# Reading an antibody interface on a bacterial sugar ABC transporter

The surface this antibody Fv covers is a patch of helices and loops on a bacterial sugar ABC transporter, of which the sequence below may be one domain. All structures and binding outcomes here are computed, not measured.

Target: MIYSVECSYSDPASEAEWNDFYSRQKLPALVSVRGFFSSQRFKALSAGCPVYLALHSIGHADVLNSADYREKGGGNFARWQPYISDWHRNVYDGTPAAPAVSMDQYLVISAVGPAPLLQLGLTPQSLQAVALDRSPAQRWLATLPGSHAPSPVALPPGVYLYAPMAPQLTPAAT

Starting binder: VH: QVQLVQSGAEVKKPGASVKVSCKAFGYTFTDYLIHWVRQAPGQGLEWVGWIFPKVANTRYAQKFQGRVTMTRDTSISTAYMELSRLRSDDTAVYYCARQLSEEDYALASWGQGTMVTVSS VL: DIQMTQSPSSVSASVGDRVTIACQASQYVDDDVNWYQQRPGKAPQLLIYKASSLQSGVPSRFSGSGSGTDFTLTINSLQPEDFATYYCQQSYLFTSTFGGGTKLEIK

Structure prediction before any mutation:
């Protein structure tokens, strides 16, 4: 299953500090939770969508209700929270894991069906929301080689391009 | 010494709008959320939303999406809540409240409340 | 929005009694649960924040506990001034929701 967290940020003066906290503290803490298998953050290259996206591979939605999640990965962003907008959390079924998107690739997300991704020569993963916000109820995603990336403005409405902010994290070896 | 002083009681017809003000004293107005909470006669507390005065970011309860607008004027340390397309079930006392600290969203300081009556 | 289910809706008790009020969130809210007391005709007053932290000036007979989804307010040795309505509130992740309230009445 995929745990998806989307948001945007409205304070340029603190945005770098917030991103550093999210990527270097919160994301590693989340991926350390039992039942999390990977975590990766993305930044939108497209307009008209949330600017930031985190995708986590999880074993089951109940992981988000676990004591381990509460202790290690839960909570708010404290003082950054008032600057955060477009906040959406969903658990999607349809794949066992989020794709590992390398730094020379992109993530393409469609809210308007698989056809735009098929037309790009990609293999869409169909996702259905099963927990949390359940909005959007359905999405399609694929990875795209950097050499084949269209301009974000050339994509149809409802199809968005995201760049990885860092390599996908996996739990530390025991 | 945080103090929140609200505007006076309002009587409105169904379909009208109301704008309630909340003037802040004793702290840096732009550093803290202002929440709005209402209470219908004989009923429980209902969270309406918050505004962050520094950047005017807002969050509204789903029930009020599309009918509520929260604004502020930082030059006079005043927050506003406007509720449109009023119905008789919007009759309530409307409170503004400030968060406990920058990192704790408990409602430590409350205004005196503003009675809004919607009657045909 | 996260739902907060508060129980009981009312309780009758005597001065000196111990009362426990429960609140359950529809999803995980960490320890971001707060408790309020409201007297008739007055604004609510904060008692407990972060599930268990006592607000300044609140008597030590009030205590809070819980995390995740299940939360409890306990009042030890009720005093005459404690007969009021009590509300829980979640303040997790961007939004807030109040419980339905518990009216504490003298027996």
């Amino acid at each position: 299953m995929i745990y998806s967290v989307e948001c945007s940020y409205s304070d340029p003066a603190s945005e770098a500090e917030w991103n550093d906290f999210y990527s270097r503290q919160k994301l590693p803490a989340l991926v350390s939770v039992r039942g999390f298998f990977s975590s990766q953050r993305f930044k939108a290259l497209s307009a008209g969508c949330p600017v930031y996206l985190a995708l986590h591979s999880i074993g089951h939605a109940d992981v988000l209700n676990s004591a381990d999640y509460r202790e290690k990965g839960g909570g708010n962003f404290a003082r950054w929270q008032p600057y955060i907008s477009d906040w959406h959390r969903n658990v999607y079924d349809g794949t066992p894991a989020a794709p590992a998107v390398s730094m020379d690739q992109y993530l393409v997300i469609s809210a308007v069906g698989p056809a735009p991704l098929l037309q790009l020569g990609l293999t869409p993963q169909s996702l259905q929301a099963v927990a949390l916000d359940r909005s959007p109820a359905q999405r399609w995603l694929a990875t795209l080689p950097g050499s084949h990336a269209p301009s974000p403005v050339a994509l149809p409405p409802g199809v968005y391009l995201y760049a990885p902010m860092a390599p996908q994290l996996t739990p530390a070896a025991t | 010494q945080v103090q929140l002083v609200q505007s006076g009681a309002e009587v409105k017809k169904p379909g009208a709008s109301v704008k309630v003000s909340c003037k802040a004293f004793g702290y840096t107005f732009t550093d803290y959320l202002i929440h709005w909470v209402r209470q219908a006669p004989g009923q429980g507390l209902e969270w309406v939303g918050w505004i962050f005065p520094k950047v005017a970011n807002t969050r509204y309860a789903q029930k009020f999406q599309g009918r509520v607008t929260m604004t502020r004027d930082t030059s006079i340390s005043t927050a506003y809540m406007e509720l449109s397309r009023l119905r008789s079930d919007d009759t309530a006392v409307y409170y503004c409240a400030r968060q406990l600290s920058e990192e704790d969203y408990a409602l430590a300081s409350w205004g005196q409340g503003t009675m809004v009556t919607v009657s045909s | 929005d996260i739902q907060m289910t508060q129980s009981p809706s009312s309780v009758s008790a005597s001065v000196g009694d111990r009362v426990t009020i429960a609140c359950q969130a529809s999803q995980y809210v960490d320890d971001d649960v707060n408790w309020y007391q409201q007297r008739p005709g007055k604004a609510p007053q904060l008692l407990i924040y972060k599930a268990s932290s006592l607000q300044s000036g609140v008597p030590s007979r009030f205590s809070g506990s819980g995390s995740g989804t299940d939360f409890t307010l306990t009042i030890n040795s009720l005093q005459p001034e404690d007969f009021a309505t009590y509300y829980c509130q979640q303040s997790y992740l961007f939004t807030s929701t109040f419980g339905g309230g518990t009216k504490l009445e003298i027996k």

Numbering runs sequentially along each chain. Binder residues are marked HC (heavy chain) or LC (light chain), and unmarked residues belong to the target. Initially, the HC loops gather around P82 and Y83, while the LC loops reach R70, G75 and W87. Each design modifies the running best, beginning with this binder.

## The CDR3 loops and their neighbours

Problem 1. HC N57 hydrogen-bonds to S10 and the P82 backbone, HC E103 forms a salt bridge with R79, and LC L93 rests against N76 and W87. Does predicted binding survive HC N57T/E103Y with LC L93F intact?

Solution. No, it weakens, and the starting binder stays. The variant cannot be placed reliably on the target. Lost polar contacts are a plausible cause, but no substitution can be singled out.

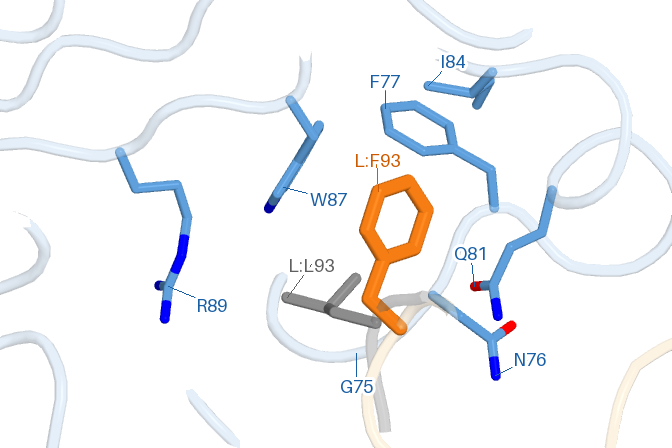
LC L93F near N76 and W87, with the old side chain gray, the new one orange and target residues blue. The close-ups each come from a single predicted structure, whose polar contacts are dashed; a bond that most other predictions lack is treated as absent in the text.

Problem 2. HC Y105 touches Q81 and P82 and hydrogen-bonds to the A78 backbone, while LC F94 lies against Q81, I84 and W87. Would you expect HC Y105M with LC F94S to destabilise the complex?

Solution. Yes, it is predicted to be destabilised, and the design is dropped. Its geometry is uncertain, but removing both rings probably costs packing, since serine covers little nonpolar surface.

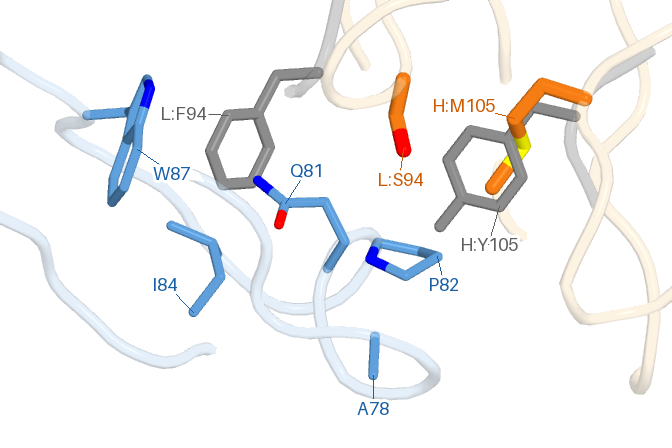
LC F94S and HC Y105M beside A78, Q81, P82, I84 and W87.

Problem 3. HC L33 touches P82, and LC L93 touches N76 and W87. Could you tell me whether HC L33Y with LC L93F improves predicted affinity?

Solution. Yes, predicted affinity improves, making this the running best. HC Y33 still meets P82, while LC F93 meets G74, G75 and R89. The binder shifts: HC V55 reaches S10, and HC N57 and HC R59 gain hydrogen bonds to the Y83 and W87 backbones respectively. HC F52 loses Y83, and HC Y105 loses its hold on A78 and Q81. The larger rings may seat the binder better, though their contributions cannot be separated.

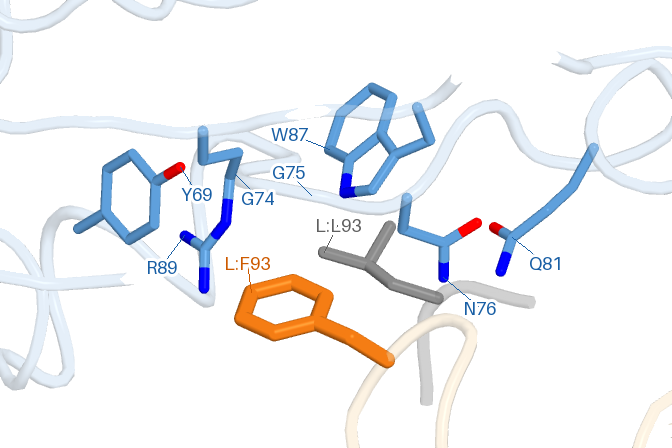
LC L93F among G74, G75, N76, W87 and R89.

Problem 4. HC Y105 now only grazes Q81, while LC F93 covers G74, G75 and R89. You need a binder at least as good as the running best. Does HC Y105V with LC F93H clear that bar?

Solution. No, it is predicted to fall far short and is set aside. No dependable arrangement emerges. Histidine may be too polar to replace phenylalanine here, though the valine could also matter.

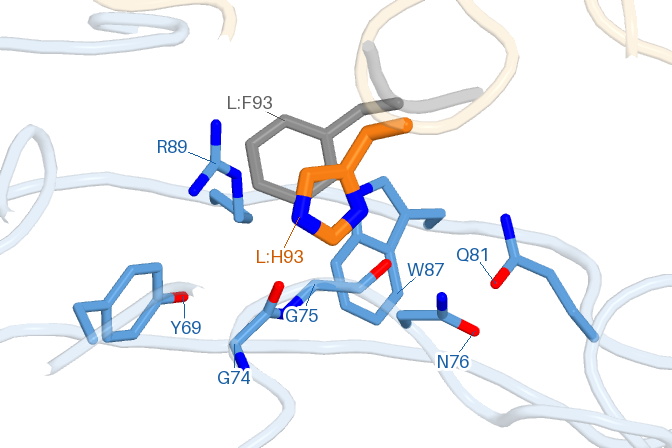
LC F93H laid onto the earlier pose, near G74, G75 and R89.

## Around target R70 and R79

Problem 5. HC Q99 has no lasting target contact, LC D32 forms a salt bridge with R70, and LC Y92 leans on that same arginine. Does modelled binding survive HC Q99N with LC D32E/Y92D?

Solution. Yes, and it improves, so all three substitutions carry forward. None of the new residues steadily touches the target. Instead, LC F93 trades G74 and G75 for Q81 and I84, and LC F94 trades Q81 for R89. The benefit may be indirect, as the contacts do not clearly explain it.

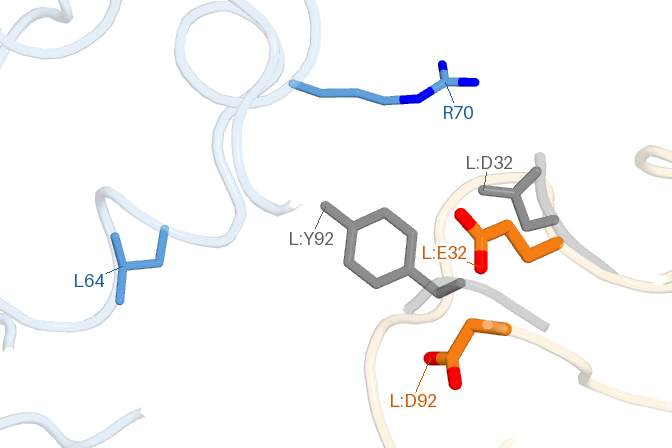
LC D32E/Y92D with L64 and R70.

Problem 6. HC E103 only brushes R79, and LC S91 makes no consistent contact. Would you expect HC E103Y with LC S91N to destabilise the complex?

Solution. Yes, predicted stability falls sharply, and the running best stands. The variant has no trustworthy placement, and such sparse original contacts cannot explain so large a loss.

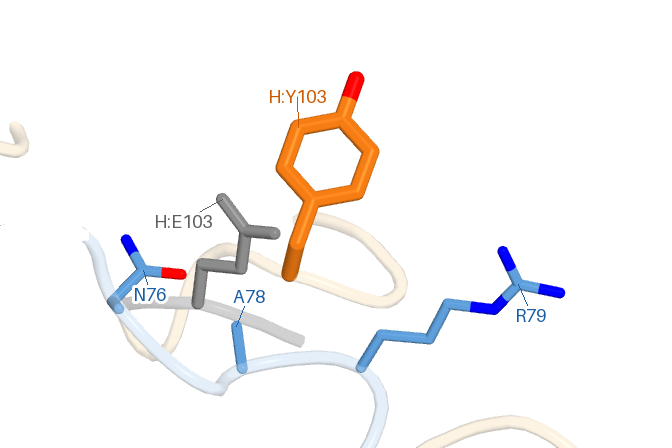
HC E103Y near N76, A78 and R79.

Problem 7. HC D31 has no steady partner on the target, and HC E103 grazes R79. Can you say whether HC D31K/E103Y improves computed affinity?

Solution. No, computed affinity drops, and the pair is discarded. Neither new residue engages the target steadily, although LC Q27 gains contact with N65. Both substitutions make the binder less negative, which may suit an arginine-bearing surface poorly.

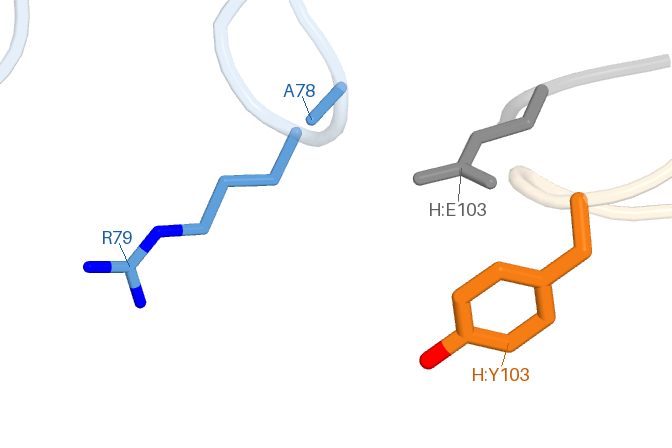
HC E103Y beside A78 and R79.

## CDR-H2, CDR-L1 and the loops between them

Problem 8. HC V55 nestles against S10 and Y83, and LC D30 touches R70. Is HC V55R with LC D30W at least as good as the running best?

Solution. No, it is predicted to fall far below that bar and is not kept. Its contacts cannot be assigned. Both replacements are much bulkier and may crowd the interface, and the tryptophan also removes a negative charge beside R70.

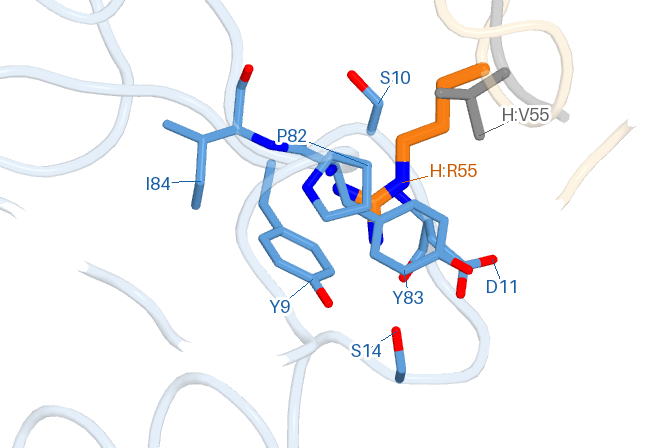
HC V55R overlaid on the earlier pose, near S10, D11 and Y83.

Problem 9. HC E103 skims R79, while LC E32 and LC S91 lack steady contacts. Does predicted binding survive HC E103Y with LC E32D/S91N intact?

Solution. No, it weakens greatly, leaving the running best unchanged. The binding geometry is unresolved. This is design 6 with LC D32 restored, so the aspartate that once paired with R70 does not rescue that combination.

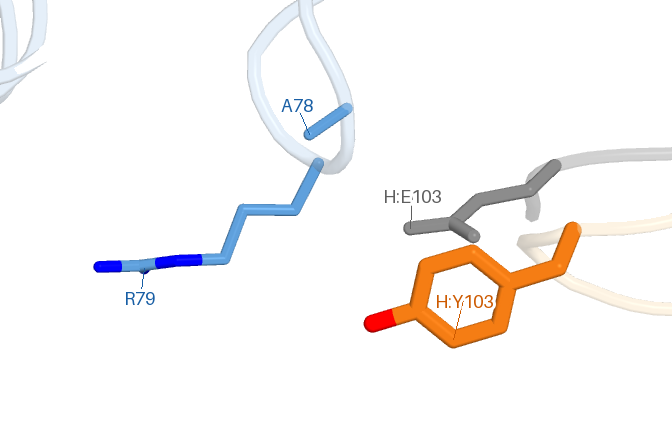
HC E103Y superimposed on the earlier pose, with A78 and R79.

Problem 10. HC F52 lies across P82 and Y83 in the running best, and LC D30 meets R70. Would you expect HC F52T with LC D30R to destabilise the complex?

Solution. Yes, severe destabilisation is predicted, and neither substitution stays. No reliable structure is available. Threonine probably cannot replace the ring's broad contact, and the new arginine may repel R70.

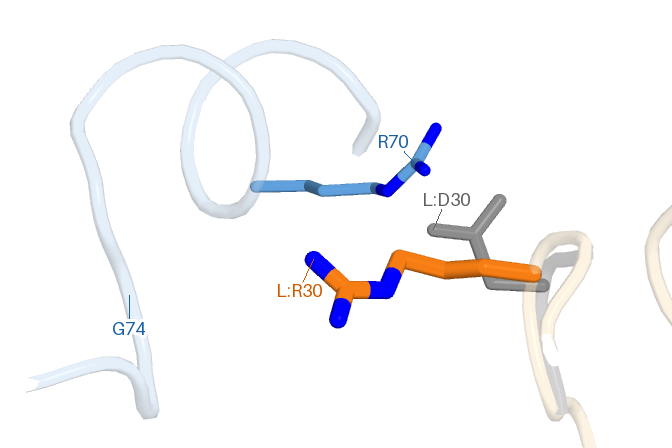
LC D30R placed on the earlier pose, near R70 and G74.

Problem 11. Neither HC L107 nor LC S91 consistently touches the target. Could you tell me whether HC L107F with LC S91N improves predicted affinity?

Solution. Yes, predicted affinity improves greatly, and this becomes the running best. HC F107 still lacks steady contact, and LC N91 only brushes R70. LC F93 gains N76 while releasing I84 and W87, and LC F94 gains F77 and Q81 while releasing R89. The substitutions may reposition these rings from within the antibody. Because LC S91N also appears in designs 6 and 9, any benefit from it seems to depend on its companions.

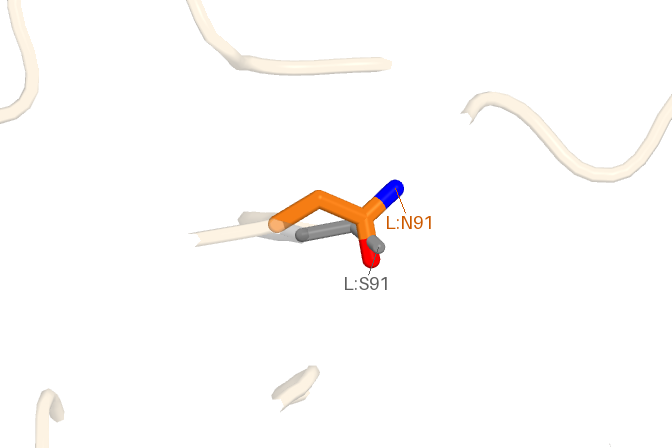
LC S91N, with the old binder laid onto the new pose and no target residue close enough to draw.

## The A67–E71 helix and the P82–Y83 patch

Problem 12. HC Y33 rests on P82. LC Y28 lies along A67, R70 and E71 and hydrogen-bonds to E71. You need to match the running best. Does HC Y33F with LC Y28E clear that bar?

Solution. No, it falls far short in the prediction and is dropped. HC F33 retains P82, but LC E28 touches only A67. Losing the ring and putting a negative charge near E71 is the likelier cause, although the missing HC hydroxyl may contribute.

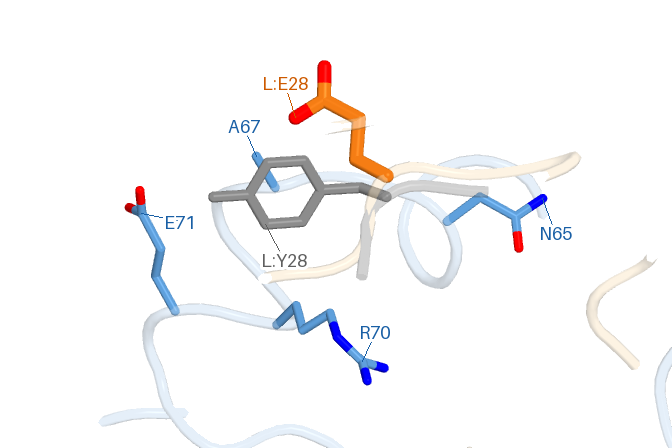
LC Y28E beside N65, A67, R70 and E71.

Problem 13. HC N57 hydrogen-bonds to S10 and the backbones of P82, Y83 and I84. LC Q27 touches N65, and LC Y28 spans A67, R70 and E71. Does modelled binding survive HC N57W with LC Q27H/Y28N?

Solution. No, it weakens drastically, so the running best holds. The variant's position is uncertain. Tryptophan probably cannot reproduce the compact amide's hydrogen bonds, and LC Y28N removes a well-placed ring at the same time.

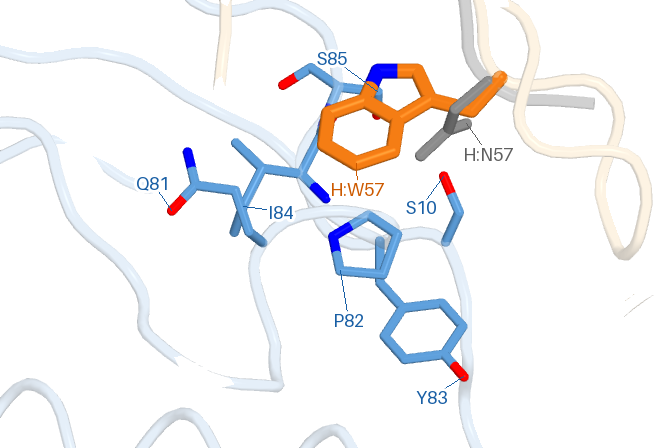
HC N57W laid over the earlier pose, near S10, P82, Y83 and I84.

Problem 14. HC K54 lies against Y83 and hydrogen-bonds to it, while LC Q90 and LC D92 graze R70. Would you expect HC K54V with LC Q90Y/D92G to destabilise the complex?

Solution. Yes, the complex is predicted to be much less stable, and the design is discarded. No clear binding mode emerges. Valine lacks lysine's reach and hydrogen-bonding side chain, and the LC substitutions may distort CDR-L3.

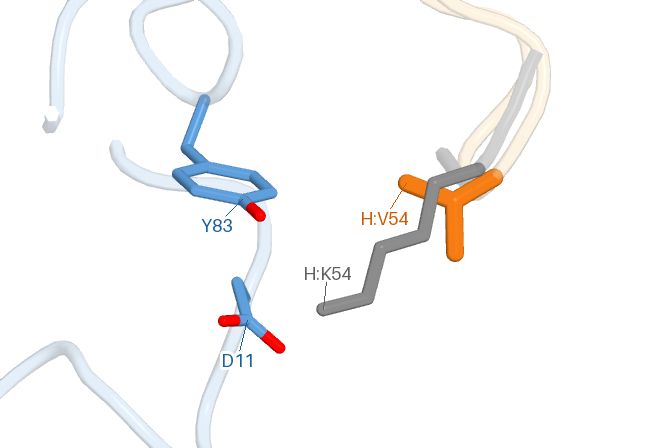
HC K54V overlaid on the earlier pose, with D11 and Y83.

Problem 15. LC Y28 contacts A67, R70 and E71, and LC V29 just reaches R70. Can you say whether LC Y28K/V29W improves computed affinity?

Solution. No, computed affinity drops steeply, and the pair is set aside. The new contacts are undetermined. Designs with glutamate, asparagine or lysine replacing LC Y28 all fare poorly, suggesting that the tyrosine matters, though each carries other substitutions.

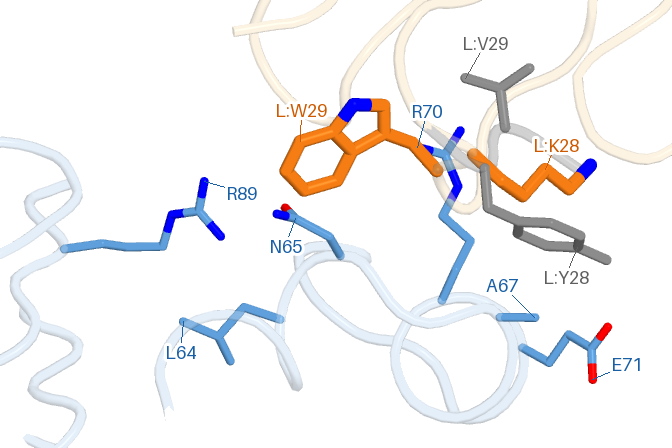
LC Y28K/V29W set onto the earlier pose, near N65, A67, R70 and E71.

Problem 16. HC Y33 sits against P82, and HC K54 both touches and hydrogen-bonds to Y83. Does HC Y33R/K54N at least match the running best?

Solution. No, it is predicted to miss by a wide margin and is not adopted. HC R33 still meets P82, but HC N54 scarcely reaches Y83. The shorter side chain loses the hydrogen bond, and arginine may cover proline less well than a ring does.

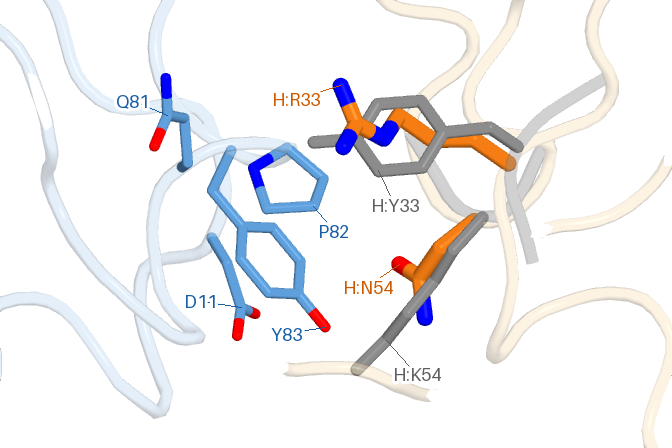
HC Y33R/K54N with D11, Q81, P82 and Y83.

## The whole interface

Design 11 is the overall best, predicted to bind far better than the start and with a confidently modelled interface. It carries HC L33Y/Q99N/L107F and LC D32E/S91N/Y92D/L93F.

Final binder: VH: QVQLVQSGAEVKKPGASVKVSCKAFGYTFTDYYIHWVRQAPGQGLEWVGWIFPKVANTRYAQKFQGRVTMTRDTSISTAYMELSRLRSDDTAVYYCARNLSEEDYAFASWGQGTMVTVSS VL: DIQMTQSPSSVSASVGDRVTIACQASQYVDDEVNWYQQRPGKAPQLLIYKASSLQSGVPSRFSGSGSGTDFTLTINSLQPEDFATYYCQQNDFFTSTFGGGTKLEIK

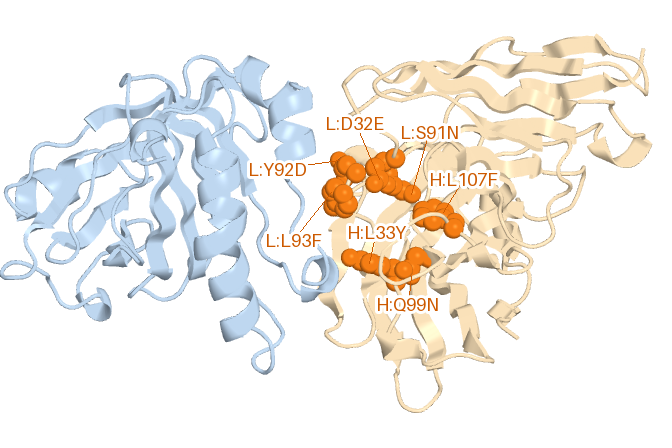
The final complex, with the target pale blue, the binder pale orange and side chains that differ from the start as orange spheres.

Every design combines substitutions, so preferences at single positions remain inferences. Around P82, Y83 and S10, the predictions favor aromatic rings at HC Y33 and HC F52, a long hydrogen-bond donor at HC K54, a small nonpolar side chain at HC V55, and a compact amide at HC N57.

On the LC side, they favor tyrosine at LC Y28 along the A67–E71 helix, and nonpolar rings at LC F93, against N76, and LC F94, against F77, Q81, I84 and W87. They also favor keeping HC F107 and LC N91 together, despite their scant target contact.

The predictions argue against replacing the contacting rings with small or charged side chains, and against adding bulk at HC V55 or HC N57. Designs replacing LC D30 with tryptophan or arginine also fare poorly, although that aspartate ends up near the like-charged E71. Finally, they favor avoiding HC E103Y, which accompanies weaker predicted binding wherever it appears.